User: This minibinder covers a surface of helices and adjoining loops on a HEAT repeat domain-containing protein from Streptomyces.

Target: MTSNAGTEPRTDRTGPDRSASMRDAVSDSWSVRAAAGRRLAADAEVPEVAVVLGRLLLDAHNTFVTRETAEALLLRGDVPGLRLVLAALATADAQSGDQIQSAILNVCEQSREDIERLSELAAALVPDRDAGVREEARGLLGPGR

Starting binder: MSRFERAMARLRRFFERLRDAIRANGPAGVTLEVEMYENPDGIIIVRLSFSVPGEPQDSFSARLTDDEVPAFREAFRRYLAAAV

The predicted pose of the binder on its target:
């Protein structure tokens, strides 16, 4: 019937955490938006959340939000998270793209094993329907990655 | 453009942002942190960041091979000297 998120203890909250994070994603505060990106990354497969994460990856006001959101998505360790990051990278300006590239280094390129896992995920995106995602995935699989 | 060439372009842009921060805040108002280490796989990781109180940290990360380190260090020295 109704949401009672405000009446539950914080340690026991369920259900409404996504709604609060979606509100936080449009906050005027960069730190609040970054925290929202970190929390929402777990729900990246939910279509309305994916749209918001795409906006945070290309945050108009602060590329710290970009980097934090990208790292959280990459920490998922799966194709859906990587796909959103590469889709954003394909359209990013220089500043946003630089931060996304650093996020990939920080999460996915810290060891030979990390790089091999990244390559496996990227291989799944080479046949993606989006040209930008395909191009970026191929870039990750190129020599010297 | 190679991985290394792309990393050097990002390094240049990082130092351009650092220069802008120093111009806006004075050198005492900006903190630069530098970390460089080699992991067991022989991958050299570089992390740079700067911060201004009340603003989010700006950062740069890259990986280098042993052969790339001398050129990286020279670019780092040159860009830092130009930024401060």
């Amino acid at each position: 019937m109704t949401s009672n998120a405000g009446t539950e203890p914080r340690t026991d909250r369920t259900g409404p955490d996504r709604s609060a994070s979606m509100r936080d994603a449009v906050s005027d505060s960069w730190s609040v938006r970054a925290a929202a990106g970190r929390r929402l990354a777990a729900d990246a497969e939910v279509p309305e959340v994916a749209v918001v994460l795409g906006r945070l990856l290309l945050d108009a006001h602060n590329t710290f939000v970009t980097r934090e959101t990208a790292e959280a998505l990459l920490l998922r360790g799966d194709v859906p998270g990587l796909r959103l990051v590469l889709a954003a990278l394909a359209t990013a300006d220089a500043q946003s793209g630089d931060q996304i590239q650093s996020a990939i280094l920080n999460v996915c390129e810290q060891s030979r094993e990390d790089i091999e896992r990244l390559s496996e995920l990227a291989a799944a995106l080479v046949p993606d329907r989006d040209a930008g995602v395909r191009e970026e995935a191929r870039g990750l699989l190129g020599p010297g990655r | 453009m190679s991985r290394f060439e792309r990393a050097m372009a990002r390094l240049r842009r990082f130092f351009e942002r650092l220069r802008d921060a120093i111009r806006a805040n004075g050198p005492a108002g900006v903190t630069l942190e530098v970390e460089m280490y080699e992991n067991p796989d022989g991958i050299i990781i570089v992390r740079l960041s700067f911060s201004v109180p009340g603003e989010p940290q700006d950062s740069f990360s890259a990986r280098l091979t042993d052969d790339e380190v001398p050129a990286f260090r020279e670019a780092f020295r040159r860009y830092l000297a130009a930024a401060v």

How do they meet?

Reply: The binder's first helix reaches the target's Asp98, its third strand runs from the target's Trp30 past Ser102 to Glu109, and a loop meets the target's Arg112. All structures and binding outcomes here are computed, not measured.

User: What do S61A and R63M do?

Reply: The modelled interface deteriorates sharply. Ala61 loses serine's hydrogen bonds to the target's Ser102 and Asn106. Met63 still touches the target's Leu105 and Ile115 but cannot form arginine's salt bridge with Glu109. Either loss could matter.

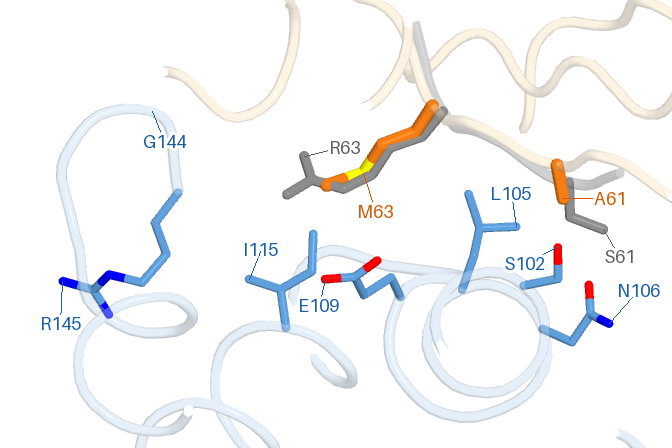
S61A and R63M near the target's Ser102, Asn106 and Glu109, with old side chains gray, new ones orange and target residues blue. Throughout, dashed lines are the polar contacts of just the one model drawn; a bond that most other predictions lack is treated as absent in the text.

User: And R17Q with S61L?

Reply: The variant scores far below the parent, with no reliable placement. Glutamine lacks the charge that pairs Arg17 with the target's Asp98, and leucine may crowd the space serine occupies.

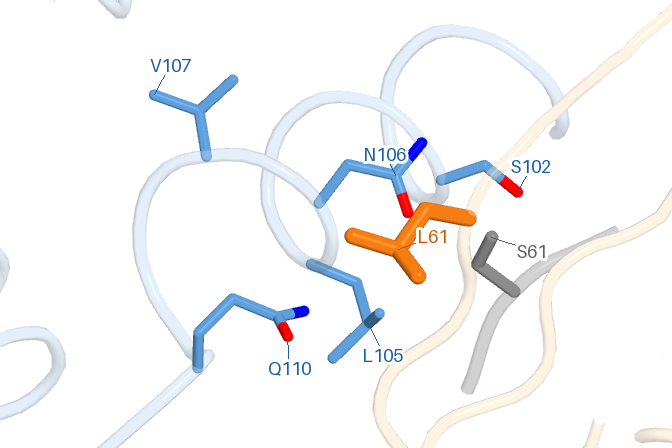
S61L, overlaid on the parent's pose, near the target's Ser102, Leu105 and Asn106.

User: What about E55D and Q57G?

Reply: The modelled interface improves, making this the new parent. Asp55, like glutamate, only grazes the target's Trp30, and Gly57 gives up faint contacts with the target's Phe64 and Arg67. The binder's Gly54 gains a backbone hydrogen bond to Trp30, while its Arg10 loses a bond to the target's Ser102. Smaller side chains may help the strand settle.

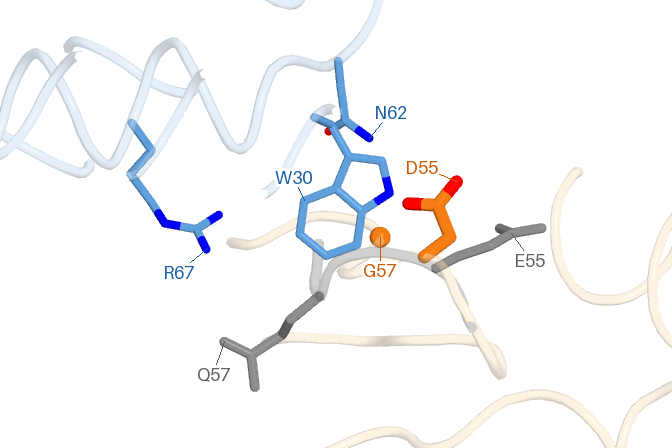
E55D and Q57G near the target's Trp30, Asn62 and Arg67.

User: How do R13K, D41N and S61L fare?

Reply: Predicted binding is much weaker, and the pose shifts. Lys13 loses the salt bridge to the target's Asp98 despite staying positive. Neutral Asn41 leaves the target's Arg112 for Ser119, and Leu61 keeps none of serine's hydrogen bonds.

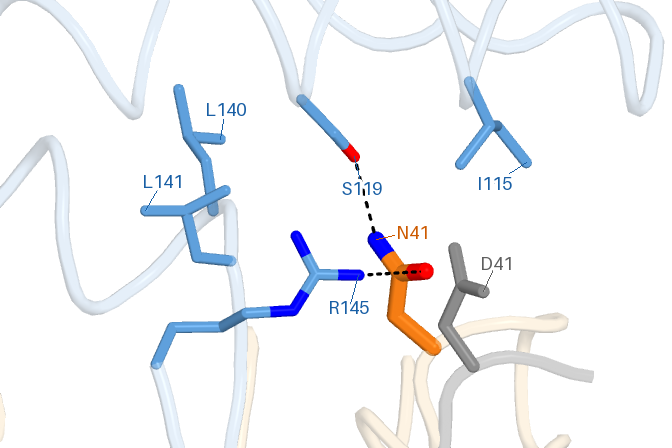
D41N, with the old binder overlaid on the new pose, near the target's Ile115 and Ser119.

User: R13N with D58K?

Reply: By the model, binding is far less likely, and the pose is uncertain. Asparagine cannot replace Arg13's salt bridge to the target's Asp98, while lysine reverses the charge where Asp58 hydrogen-bonds to the target's Gln99.

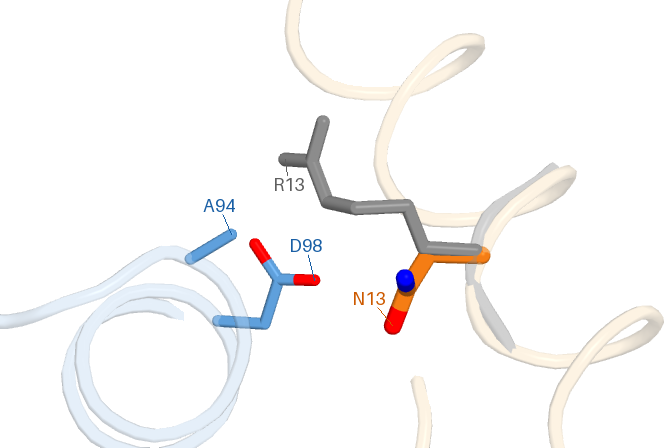
R13N, overlaid on the parent's pose, near the target's Ala94 and Asp98.

User: What happens with R3H, D55E and R63M?

Reply: They score far below the parent. His3 trades a hydrogen bond to the target's Gly144 for one to Arg145, and Glu55 makes the same faint contacts as aspartate. Met63 again loses the salt bridge to the target's Glu109, a plausible cost even though it escapes Arg145's like charge.

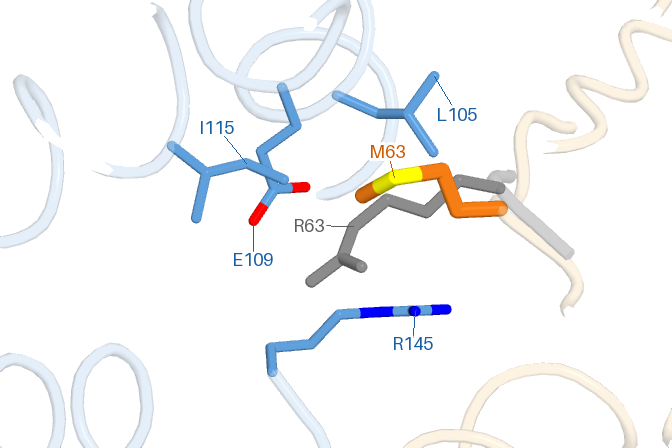
R63M near the target's Leu105, Glu109, Ile115 and Arg145.

User: And I45L, D55M and A62L?

Reply: The modelled interface deteriorates greatly. Leu45 rests against the target's Gln110, while Met55 and Leu62 remain peripheral. Elsewhere, the binder's Arg47, Gly54 and Ser59 lose hydrogen bonds to the target's Gln110, Trp30 and Gln99, respectively. The new hydrophobic side chains may disturb how the strands sit.

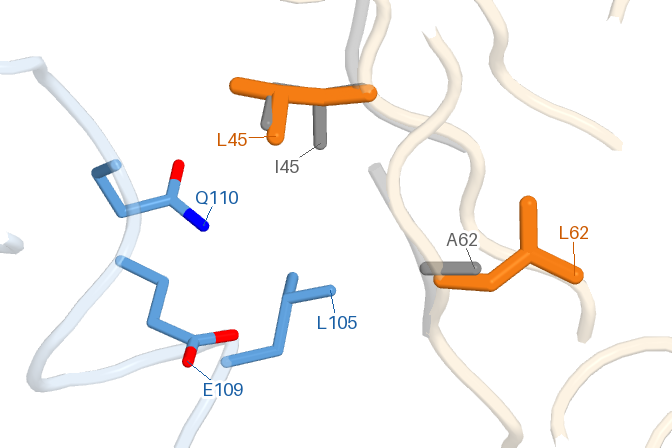
I45L and A62L near the target's Leu105, Glu109 and Gln110.

User: What about D55N with S59P?

Reply: This pair scores below the parent. Asn55 drifts out of contact. Pro59 keeps a backbone bond to the target's Gln99 but loses serine's side-chain bonds to Gln99 and Arg67. Proline generally suits strands poorly, and new bonds from the binder's Arg10 and Asp58 apparently do not compensate.

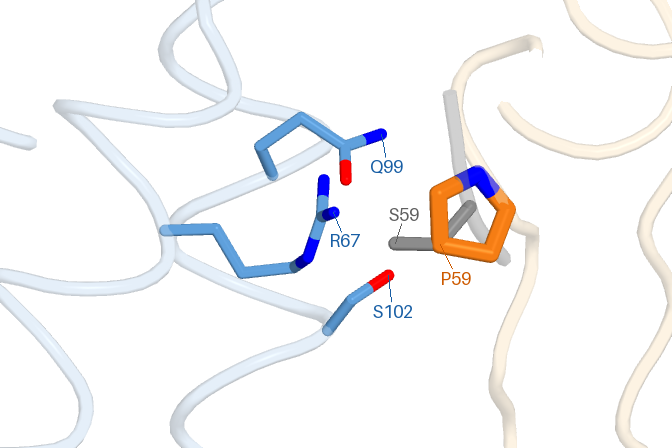
S59P near the target's Arg67, Gln99 and Ser102.

User: R13H, D55V and S61Q?

Reply: The design is predicted to bind much more weakly and finds no dependable pose. Histidine, usually neutral, is a poor partner for the target's Asp98, and glutamine may be too long for Ser61's place. Val55 replaces a residue making little contact.

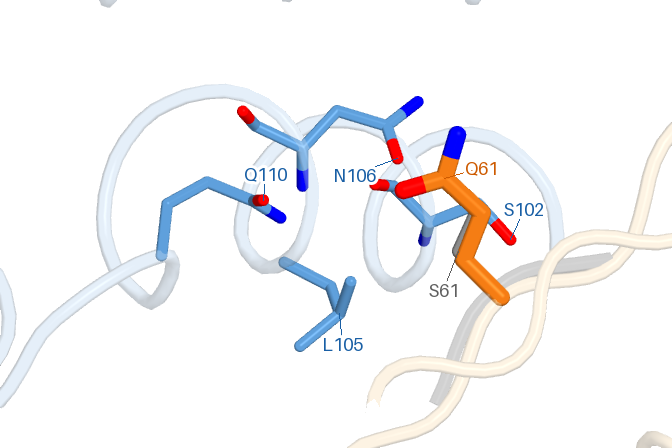
S61Q, overlaid on the parent's pose, near the target's Ser102, Leu105 and Asn106.

User: How does the trial with D41V, R47L and G54Y go?

Reply: It scores far below the parent, without a trustworthy pose. Valine cannot pair with the target's Arg112, nor can leucine reproduce Arg47's hydrogen bonds to the target's Asn106 and Gln110. Tyrosine may also strain the loop where Gly54 bonds to the target's Trp30.

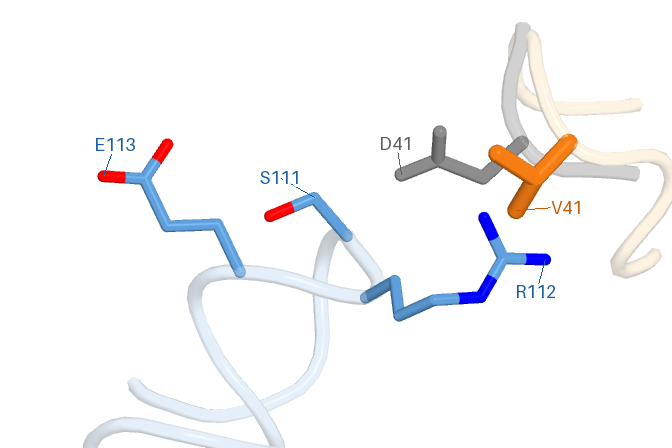
D41V, overlaid on the parent's pose, near the target's Ser111 and Arg112.

User: And R3H with R13H?

Reply: Binding becomes much less likely by the model, which cannot place the binder with confidence. In the parent, Arg3 reaches the target's Gly144 backbone and Arg13 reaches Asp98. Histidine probably lacks the length and dependable charge to substitute.

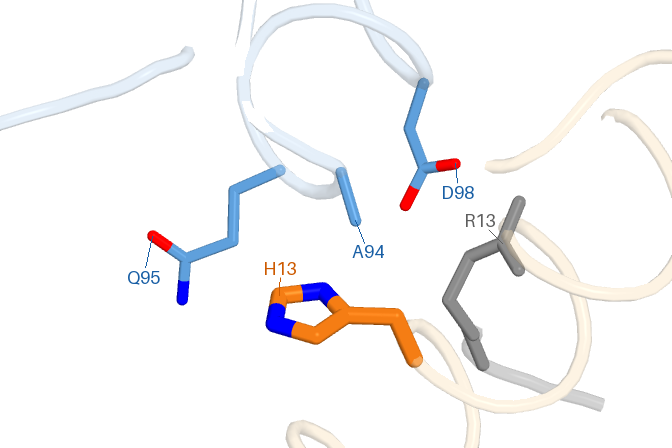
R13H near the target's Ala94, Gln95 and Asp98.

User: What do D41Q, P56W and S61N give?

Reply: A large deterioration in the modelled interface, with no settled pose. Gln41 lacks the charge for the target's Arg112, and tryptophan may overfill Pro56's seat against the target's Trp30 and Phe64. Asn61 is polar but bulkier than serine.

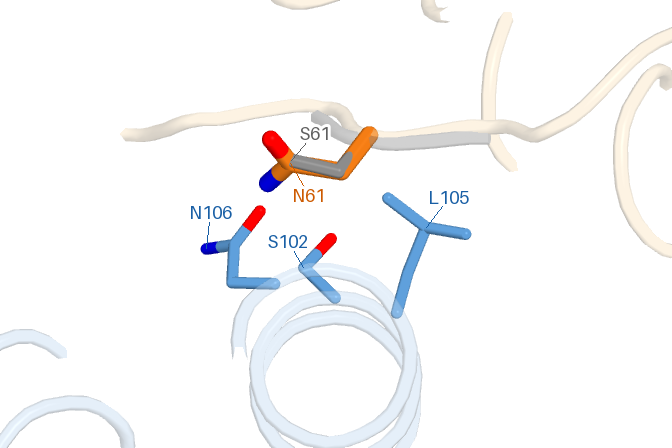
S61N, overlaid on the parent's pose, near the target's Ser102, Leu105 and Asn106.

User: D41E, I45V and S61H?

Reply: Predicted binding weakens sharply, and the placement is unreliable. Glu41 keeps its charge but may reach too far for the target's Arg112 backbone. Val45 trims a marginal contact, and His61 brings a ring where serine fits against the target's Ser102.

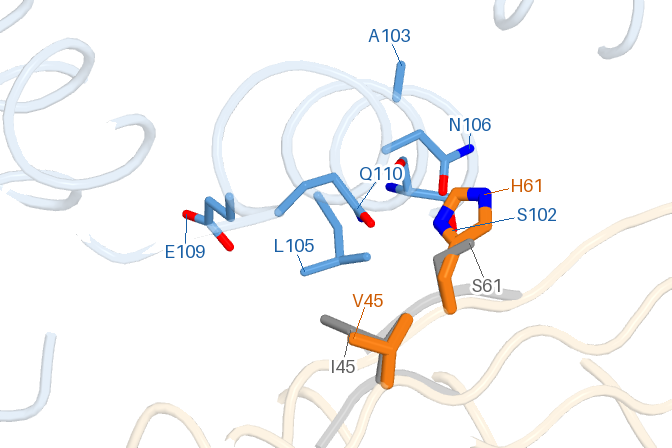
S61H and I45V, overlaid on the parent's pose, near the target's Ser102, Leu105, Asn106 and Gln110.

User: What about N39Y, D55R and D58N?

Reply: The variant falls far below the parent and has no convincing pose. Tyrosine is unlikely to reproduce Asn39's hydrogen bond to the target's Gln110 backbone. The other mutations make the strand more positive, which may be unfavorable near the target's Arg67.

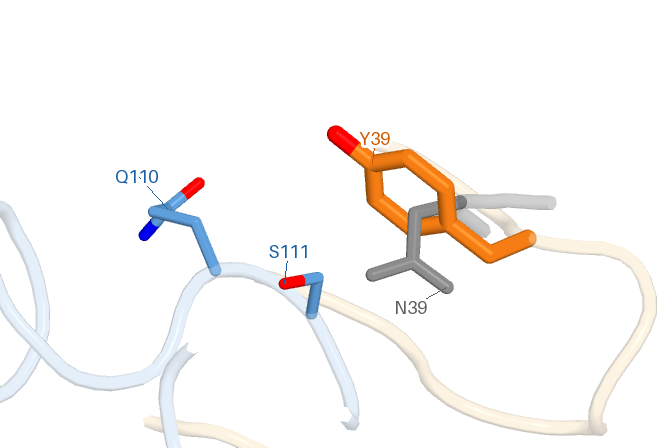
N39Y, overlaid on the parent's pose, near the target's Gln110 and Ser111.

User: And R17N, R47Y and S59W?

Reply: The model finds binding far less likely and leaves the pose unresolved. The arginines that reach the target's Asp98, Asn106 and Gln110 are gone, and tryptophan may be too large for Ser59's site beside the target's Arg67 and Gln99.

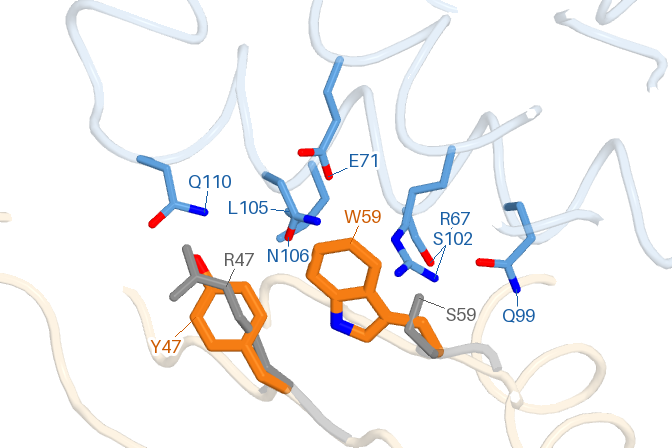
S59W and R47Y, overlaid on the parent's pose, near the target's Arg67, Gln99, Asn106 and Gln110.

User: How about I43Y with R47Q?

Reply: The modelled interface deteriorates. Tyr43 adds contact with the target's Ile115, while Gln47 keeps the bond to the target's Asn106 but loses Gln110. The binder's Arg63 also loses the target's Leu105 and Glu109, perhaps displaced by the tyrosine.

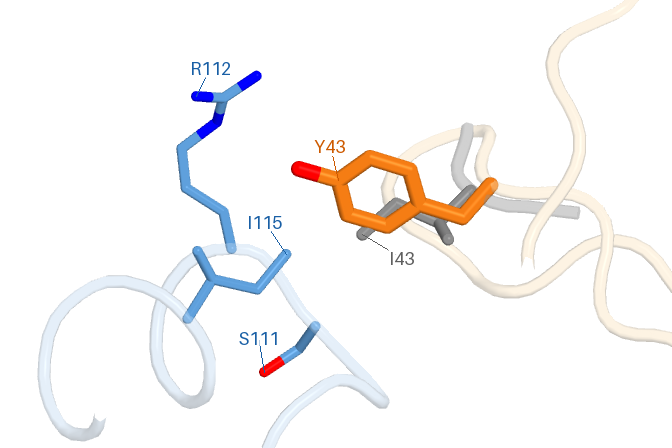
I43Y near the target's Ser111, Arg112 and Ile115.

User: What do R12K, P53N and S59V do?

Reply: The design is predicted to bind more tightly and becomes the parent. Neither position 12 nor 53 steadily touches the target, before or after. Val59 gives up serine's side-chain bonds but still leans on the target's Arg67, and its backbone now bonds to Ser102 as well as Gln99. The binder's Asp55, Gly57 and Asp58 gain contacts with the target's Trp30, Arg67 and Thr63, respectively, though some other hydrogen bonds disappear. Valine's preference for strands may help, but its effect is not isolated.

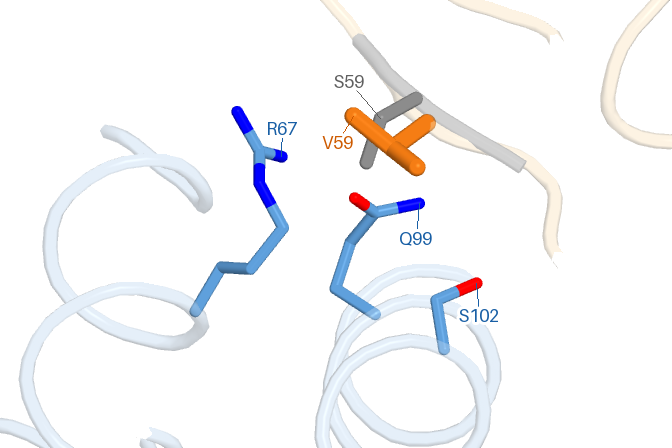
S59V near the target's Arg67, Gln99 and Ser102.

User: Which design is best overall?

Reply: The one carrying R12K, P53N, E55D, Q57G and S59V. It scores above the start, and its predicted interface is confident.

Final binder: MSRFERAMARLKRFFERLRDAIRANGPAGVTLEVEMYENPDGIIIVRLSFSVNGDPGDVFSARLTDDEVPAFREAFRRYLAAAV

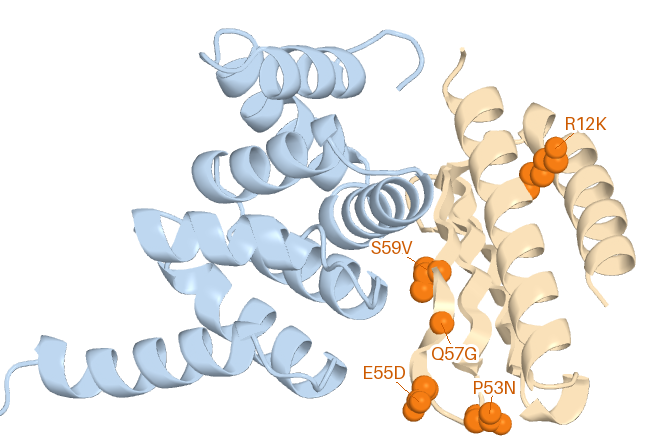
The final complex, with the target pale blue, the binder pale orange and side chains that differ from the start as orange spheres.

User: What does this target want from a binder?

Reply: The predictions favor a closely fitting strand flanked by salt bridges, though mutations always came in groups, so each preference is an inference. On the binder, Arg13 and Arg17 pair with the target's Asp98, Asp41 with its Arg112, and Arg63 with its Glu109. Asn39 supplies an amide for the target's Gln110 backbone.

Along the strand, the predictions favor compact residues: Asp55 and Pro56 against the target's Trp30, Gly57 and Val59 beside its Arg67, Asp58 bonding to its Thr63 and Gln95, and small, polar Ser61 against its Ser102 and Leu105. They argue against replacing Ser61, putting proline or tryptophan at 59, or altering the salt-bridging residues, even with substitutes of the same charge.